Mutating a nanobody against ribosomal silencing factor RsfS

The target was ribosomal silencing factor RsfS from Saprospirales, and the binder was a nanobody, numbered sequentially rather than by an antibody scheme. All structures and binding outcomes here were predicted computationally, not measured.

Target sequence: MFESLSFNETIVESIREIKGKDIVLIDLRELHDRPTEFFIICSGDSHTQIKAIAENIHRRVKEFREELPYAVEGKEQSKWILMDYFSTVVHVFHPESREFYELEELWSDGRVKEYENED

Starting design: QVQLVESGGGLVQAGDSLRLSCAASGRTFIFKGRGWFRQALGKEREFVAVIDWPGTNTYYTDSVKGRFTISRDNAKNTVYLQMNSLKPEDTAVYYCARLRNLALEGIESPEQYDYWGQGTQVTVSS

Backbone model:
């Protein structure tokens, strides 16, 4: 139930509701050069799904955490949507873009938590 | 108030090195690409280099490949241009700019950049 979830757990569950895949949380808090405290990274299989994942994150986070993102980028192209919630930055990728940008390799020194895909 | 501030320009001799810095104020600069353009006297502004925000992908104009290196430090919200083996042809005002879009598309076109610094002069004497 969303009401008992943390901020990051609310985001992860919102991704799962739209069947986003390969969900990874990277805890960056111990890294000196961190751009933020957490990344949450996931994939959608189509532009429509990627957009729907981002919209559901926005809706659920607003509803249960009363937070709006500071910025949302990439919605028009829907190959890579970035949602900046200050301490947490969410990345919703098409798989080809995810492979191209290699965020997980760049911050592999963070503490990584992988979530099982549903279905 | 959002600003891009270039520094590190100067007068040097051919063969010397310089490092330009592009400091940004504002969180929105962290998660977007940043590039360098230059404008020599009497010429149009031309693309030099760009780096995406993760630092994974870089692109350079042909005349600087192998001599210039673009890099970024997201903790300081700063992008650098290391310029080695400078030539008189590199003399120009160097401008830092923020890429409008998240992805690296249309990177050589000035219209794809939505914030610009005031520029720093690099002069390379023979």
């Amino acid at each position: 139930m969303f009401e008992s979830l943390s901020f990051n757990e609310t985001i992860v569950e919102s991704i799962r509701e739209i069947k986003g895949k390969d969900i990874v949380l990277i805890d960056l808090r111990e890294l000196h050069d961190r751009p933020t405290e957490f990344f949450i990274i996931c994939s959608g299989d189509s532009h429509t799904q990627i957009k729907a994942i981002a919209e559901n994150i926005h809706r659920r986070v607003k509803e249960f955490r009363e937070e709006l993102p500071y910025a949302v980028e990439g919605k028009e192209q829907s190959k890579w949507i970035l949602m900046d919630y200050f301490s947490t930055v969410v990345h919703v990728f098409h798989p080809e873009s995810r492979e191209f940008y290699e965020l997980e390799e760049l911050w592999s020194d963070g503490r990584v938590k992988e979530y099982e895909n549903e279905d | 108030q959002v600003q891009l501030v270039e520094s590190g320009g100067g007068l040097v001799q051919a063969g010397d090195s310089l490092r330009l810095s592009c400091a940004a104020s504002g969180r929105t600069f962290i998660f977007k690409g940043r590039g360098w353009f230059r404008q020599a006297l009497g010429k149009e502004r031309e693309f030099v280099a760009v780096i995406d925000w993760p630092g994974t992908n870089t692109y350079y104009t042909d005349s600087v490949k192998g001599r210039f290196t673009i890099s970024r430090d997201n903790a300081k919200n700063t992008v650098y241009l290391q310029m080695n083996s400078l030539k008189p042809e590199d003399t120009a005002v160097y401008y830092c700019a923020r890429l409008r879009n998240l992805a690296l598309e249309g990177i050589e076109s000035p219209e794809q950049y939505d914030y610009w610094g005031q520029g720093t002069q690099v002069t390379v004497s023979s």

The starting nanobody sat across the target's strands and neighboring helices. In CDR1, Arg27 formed a salt bridge with target Asp84, and Phe31 lay against target Pro35, Leu82 and Val89. In CDR2, Trp53 nestled among target Phe39, Trp80, Leu82, His91, Leu103 and Trp107. CDR3 reached target Trp80, Leu82 and Lys79. Each trial mutated the best design so far, the incumbent.

Trial 1. The predicted outcome for L104G with E105D, against the incumbent, was a large loss. Binder Leu104 had only grazed target Tyr101, while Glu105 had formed a salt bridge with target Lys79. The variant could not be placed reliably. Glycine may have loosened CDR3, or the shorter aspartate fallen short of the lysine.

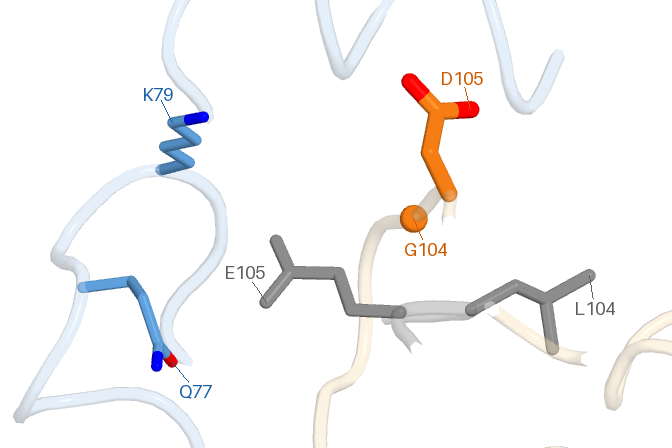
L104G and E105D near target Gln77 and Lys79, with old side chains gray, new ones orange and target residues blue. Only one of the repeated predictions is pictured each time, with dashes for its possible hydrogen bonds; the text follows the consensus of the predictions, so the two can differ.

Trial 2. The computed verdict on W53Q with L102G was greatly reduced binding. Binder Trp53 and Leu102 had both rested on target Trp80 and Leu82, and no dependable pose remained. Together, the mutations probably removed too much of the nonpolar surface covering that patch.

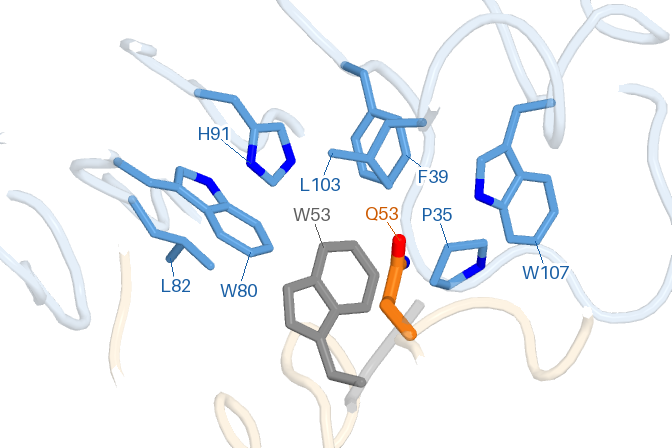
W53Q among target Phe39, Trp80, Leu82 and Trp107.

Trial 3. What L102W produced in the model was much weaker binding. The binder's leucine had fitted against target Trp80 and Leu82, whereas the tryptophan variant had no trustworthy placement. The large, rigid indole may not have had room.

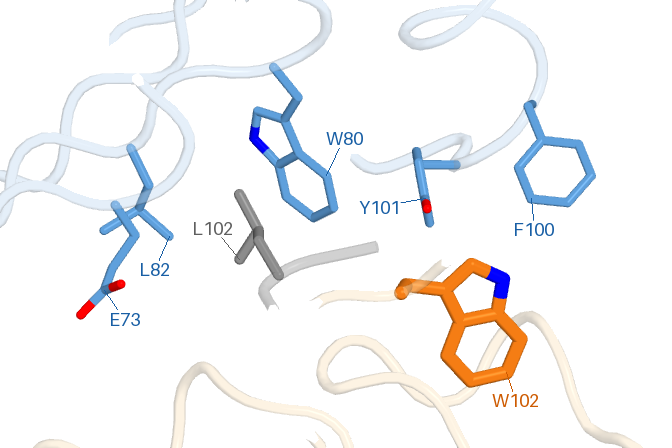
L102W laid onto the earlier pose, near target Glu73, Trp80 and Leu82.

Trial 4. Modeling suggested that, with P54A and T56D, the binder lost much of its affinity. Its Pro54 had touched target Trp80 and Leu103, and its Thr56 had hydrogen-bonded to the backbone of target Tyr101. The variant's pose was uncertain. Either losing the ring or adding a charge could have unsettled CDR2.

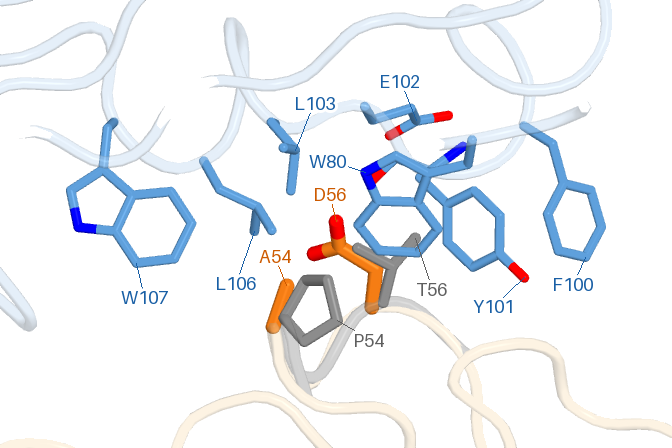
P54A and T56D laid onto the earlier pose, near target Trp80, Tyr101 and Leu103.

Trial 5. The predicted outcome for P54Y was a loss. The tyrosine kept proline's contacts with target Trp80 and Leu103 and added Tyr101 and Leu106, but binder Trp53 left target Leu82. The extra reach may have come at the cost of seating this neighbor.

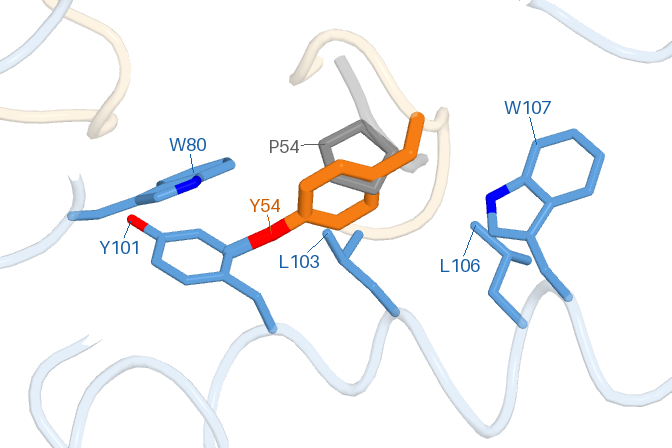
P54Y near target Trp80, Tyr101, Leu103 and Leu106.

Trial 6. The computed verdict on Y59N with L102P was improved binding. Binder Tyr59 had only brushed target Phe100, and asparagine made no lasting contact. In CDR3, Pro102 kept target Trp80 and exchanged Leu82 for Glu73. Binder Pro54, Asn101 and Ala103 gained target Leu106, Gln77 and Tyr101, respectively, although Trp53 lost target Leu82 and His91. Proline may have braced CDR3, but neither mutation was tested alone. Both entered the incumbent.

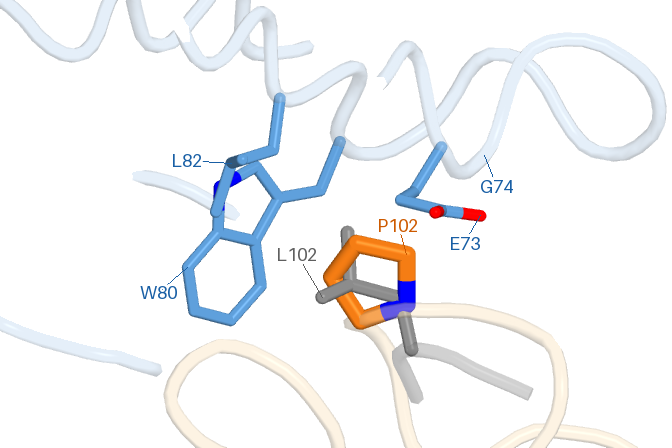
L102P near target Glu73, Gly74, Trp80 and Leu82.

Trial 7. What K32Y with L104D produced was much weaker predicted binding. Binder Lys32 had formed a salt bridge with target Glu73, and the backbone of Leu104 had hydrogen-bonded to target Tyr101. The variant found no convincing pose. Aromatic bulk in CDR1 or a new charge in CDR3 could have been responsible.

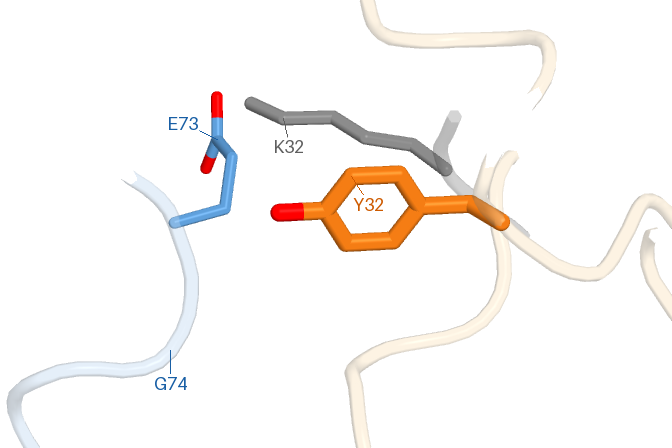
K32Y near target Glu73 and Gly74.

Trial 8. Modeling suggested that, with K32S, the binder gained affinity. Serine gave up the salt bridge with target Glu73 and had no persistent contact of its own. However, binder Thr28 switched from packing against target Tyr70 to hydrogen bonding with it, and Trp53 regained target Leu82. A small side chain perhaps let the loops settle, and an exposed salt bridge is often worth little. K32S joined the incumbent.

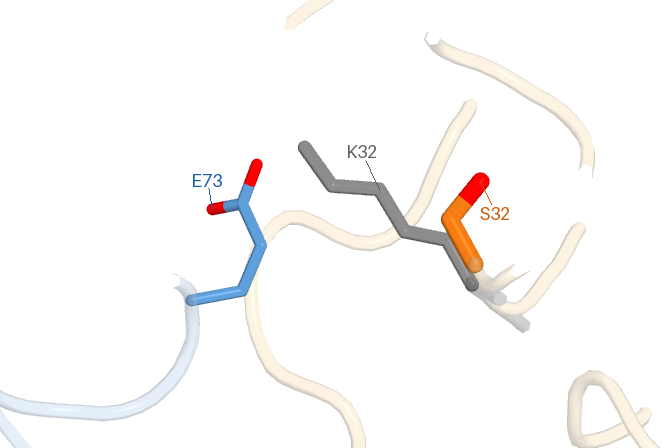
K32S near target Glu73.

Trial 9. The predicted outcome for F31Y was a wash. Tyrosine kept the packing against target Leu82, Asp84 and Val89, and a hydrogen bond to the backbone of target Pro35 replaced the packing there. Binder Ala103 lost target Trp80. The hydroxyl seemed tolerated without adding a net benefit, and Phe31 stayed.

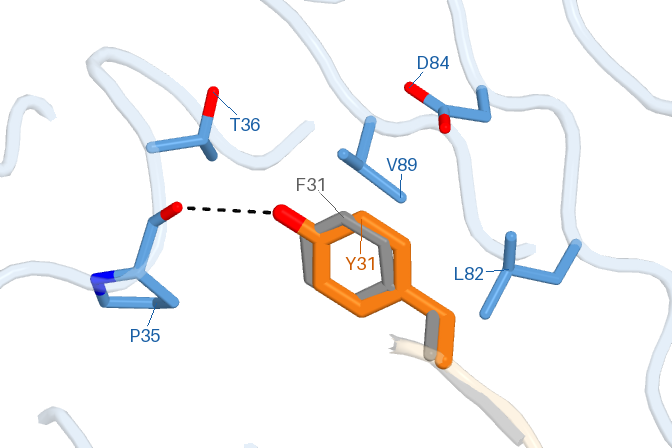
F31Y near target Pro35, Leu82, Asp84 and Val89.

Trial 10. The computed verdict on T28A was essentially unchanged binding. Alanine lost threonine's side-chain hydrogen bond to target Tyr70 but kept the one made by the binder's backbone. The hydroxyl therefore appeared dispensable, though the incumbent kept Thr28.

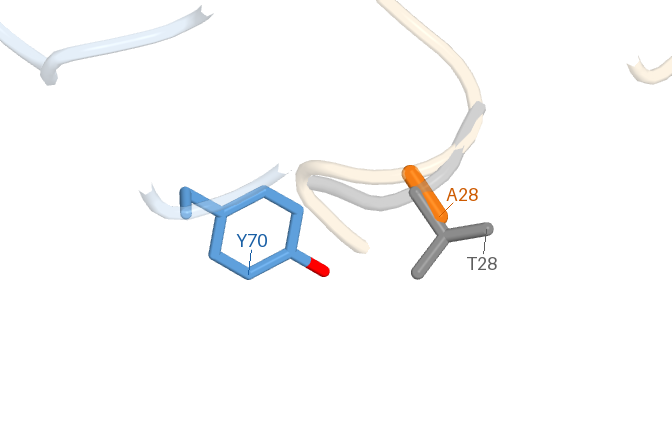
T28A beside target Tyr70.

Trial 11. What R98M with P102Y produced in the model was far weaker binding. Binder Arg98 had formed a salt bridge with target Glu73, while Pro102 had lain against that glutamate and target Trp80. No reliable pose emerged. Methionine could not replace the charge, and tyrosine may have crowded the site, as suspected for tryptophan in trial 3.

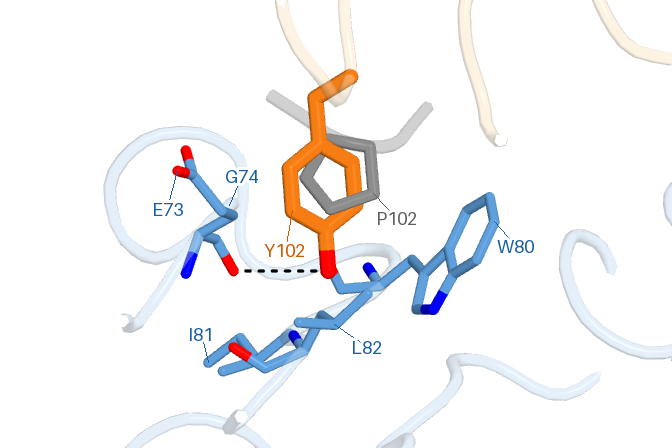
P102Y near target Glu73, Trp80 and Leu82.

Trial 12. Modeling suggested that, with P54V, the binder lost affinity. Valine kept target Leu106 but lost Leu103, while binder Trp53 and Ala103 slipped off target Leu82 and Trp80, respectively. Since both valine and tyrosine fell short, proline's hold on the loop's shape probably mattered more than size.

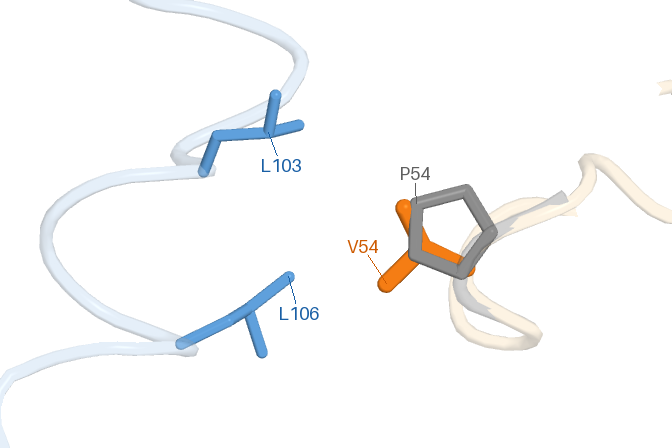
P54V near target Leu103 and Leu106.

Trial 13. The predicted outcome for W53V was a large loss. The binder's tryptophan had spanned target Pro35, Phe39, Trp80, Leu82 and Leu103, but valine reached only Trp80. Binder Phe31 picked up target Thr36 and Phe39 while losing Asp84. That rearrangement apparently could not replace a broad ring in this hydrophobic hollow.

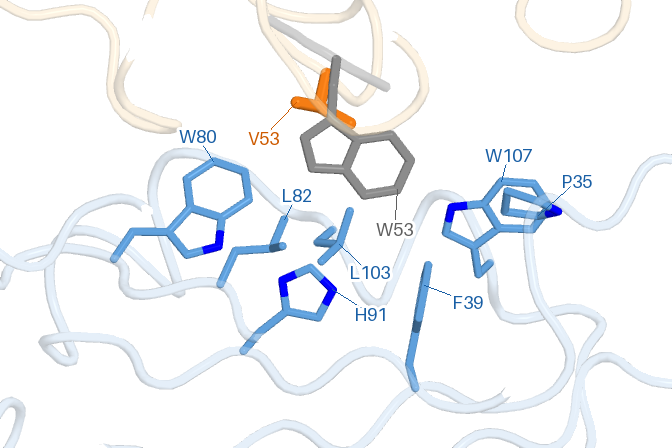
W53V among target Pro35, Phe39, Trp80, Leu82 and Leu103.

Trial 14. The computed verdict on L104I was reduced binding. The backbone hydrogen bond to target Tyr101 survived. However, binder Asn101 traded packing on target Gly74 and Gln77 for a hydrogen bond to Gln77, and Ala103 lost target Trp80. Isoleucine branches close to the backbone and may have shifted CDR3.

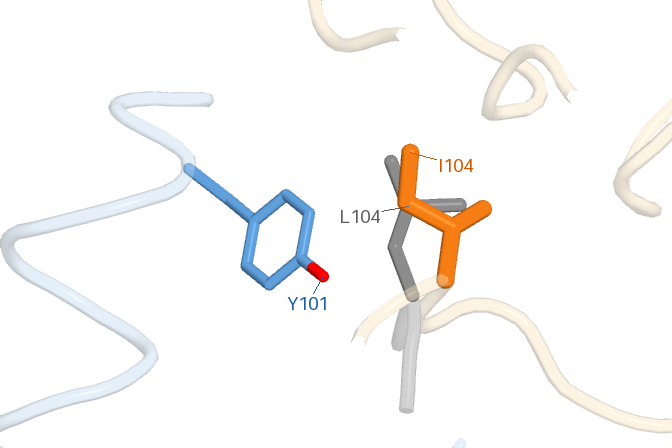
L104I beside target Tyr101.

Trial 15. What P102L with A103F produced was much weaker predicted binding. Leucine kept target Glu73 and Trp80 and added Leu82. Phenylalanine kept target Trp80 but exchanged Tyr101 for Gln77 and Lys79. Meanwhile, binder Pro54 and Thr56 lost target Leu106, and Asn57 lost target Tyr101. The bulkier CDR3 may have pried CDR2 off the helices.

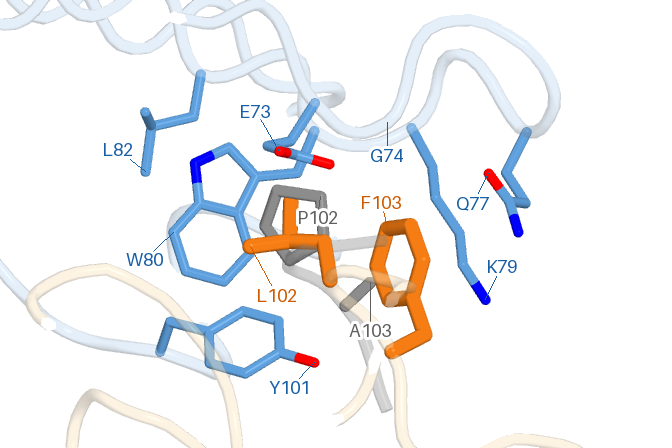
P102L and A103F near target Glu73, Gln77, Lys79 and Trp80.

Trial 16. Modeling suggested that, with D52E, the binder lost affinity. Glutamate pressed against target Tyr101, which aspartate had only skimmed, but binder Trp53, Thr56 and Ala103 lost target Leu82, Leu106 and Trp80, respectively. The longer side chain may have acted as a wedge.

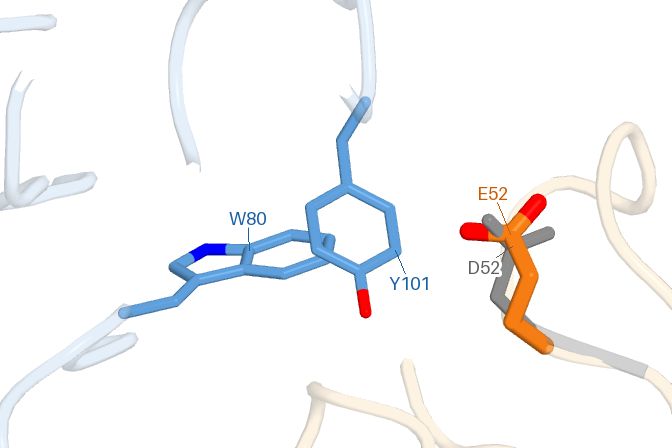
D52E near target Trp80 and Tyr101.

Trial 17. The predicted outcome for P54I with Q112N was a large loss. Isoleucine kept proline's contacts with target Leu103 and Leu106, but binder Trp53 again left target Leu82. In CDR3, the shorter asparagine lost glutamine's hydrogen bond to target Gln77. Either mutation could have contributed.

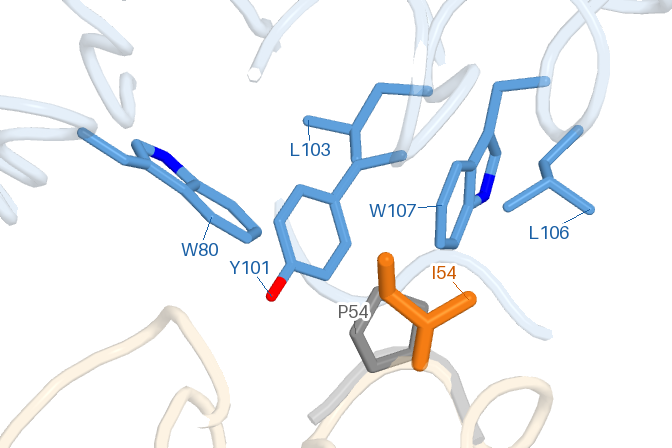
P54I near target Trp80, Leu103 and Leu106.

The best design overall came from trial 8 and carried K32S, Y59N and L102P. It was predicted to bind far better than the start, with a confidently modeled interface.

Final design: QVQLVESGGGLVQAGDSLRLSCAASGRTFIFSGRGWFRQALGKEREFVAVIDWPGTNTNYTDSVKGRFTISRDNAKNTVYLQMNSLKPEDTAVYYCARLRNPALEGIESPEQYDYWGQGTQVTVSS

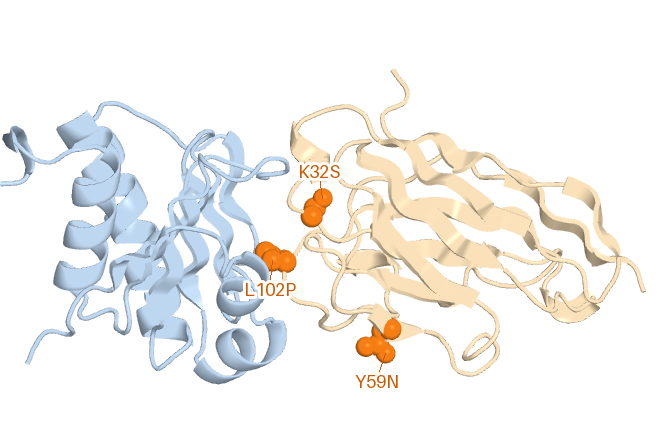
The final complex, with the target pale blue, the binder pale orange and side chains that differ from the start as orange spheres.

Against this target, the predictions favored a large aromatic at binder position 53, covering target Phe39, Trp80, Leu82 and Leu103, with proline beside it at 54. Either phenylalanine or tyrosine served at binder position 31, over target Leu82 and Val89. Around this core, binder Arg27, Arg98 and Glu105 paired with target Asp84, Glu73 and Lys79, respectively, and binder Gln112 hydrogen-bonded to target Gln77, though none was tested alone.

Elsewhere on the binder, the predictions favored serine over lysine at 32, aspartate over glutamate at 52, and leucine over isoleucine at 104, while 28 accepted alanine. The best design had compact proline and alanine at 102 and 103, against target Trp80. The changes to avoid were shrinking Trp53, replacing Pro54 and putting an aromatic at 102. A new contact was no guarantee of better predicted binding, particularly when neighboring residues lost their hold.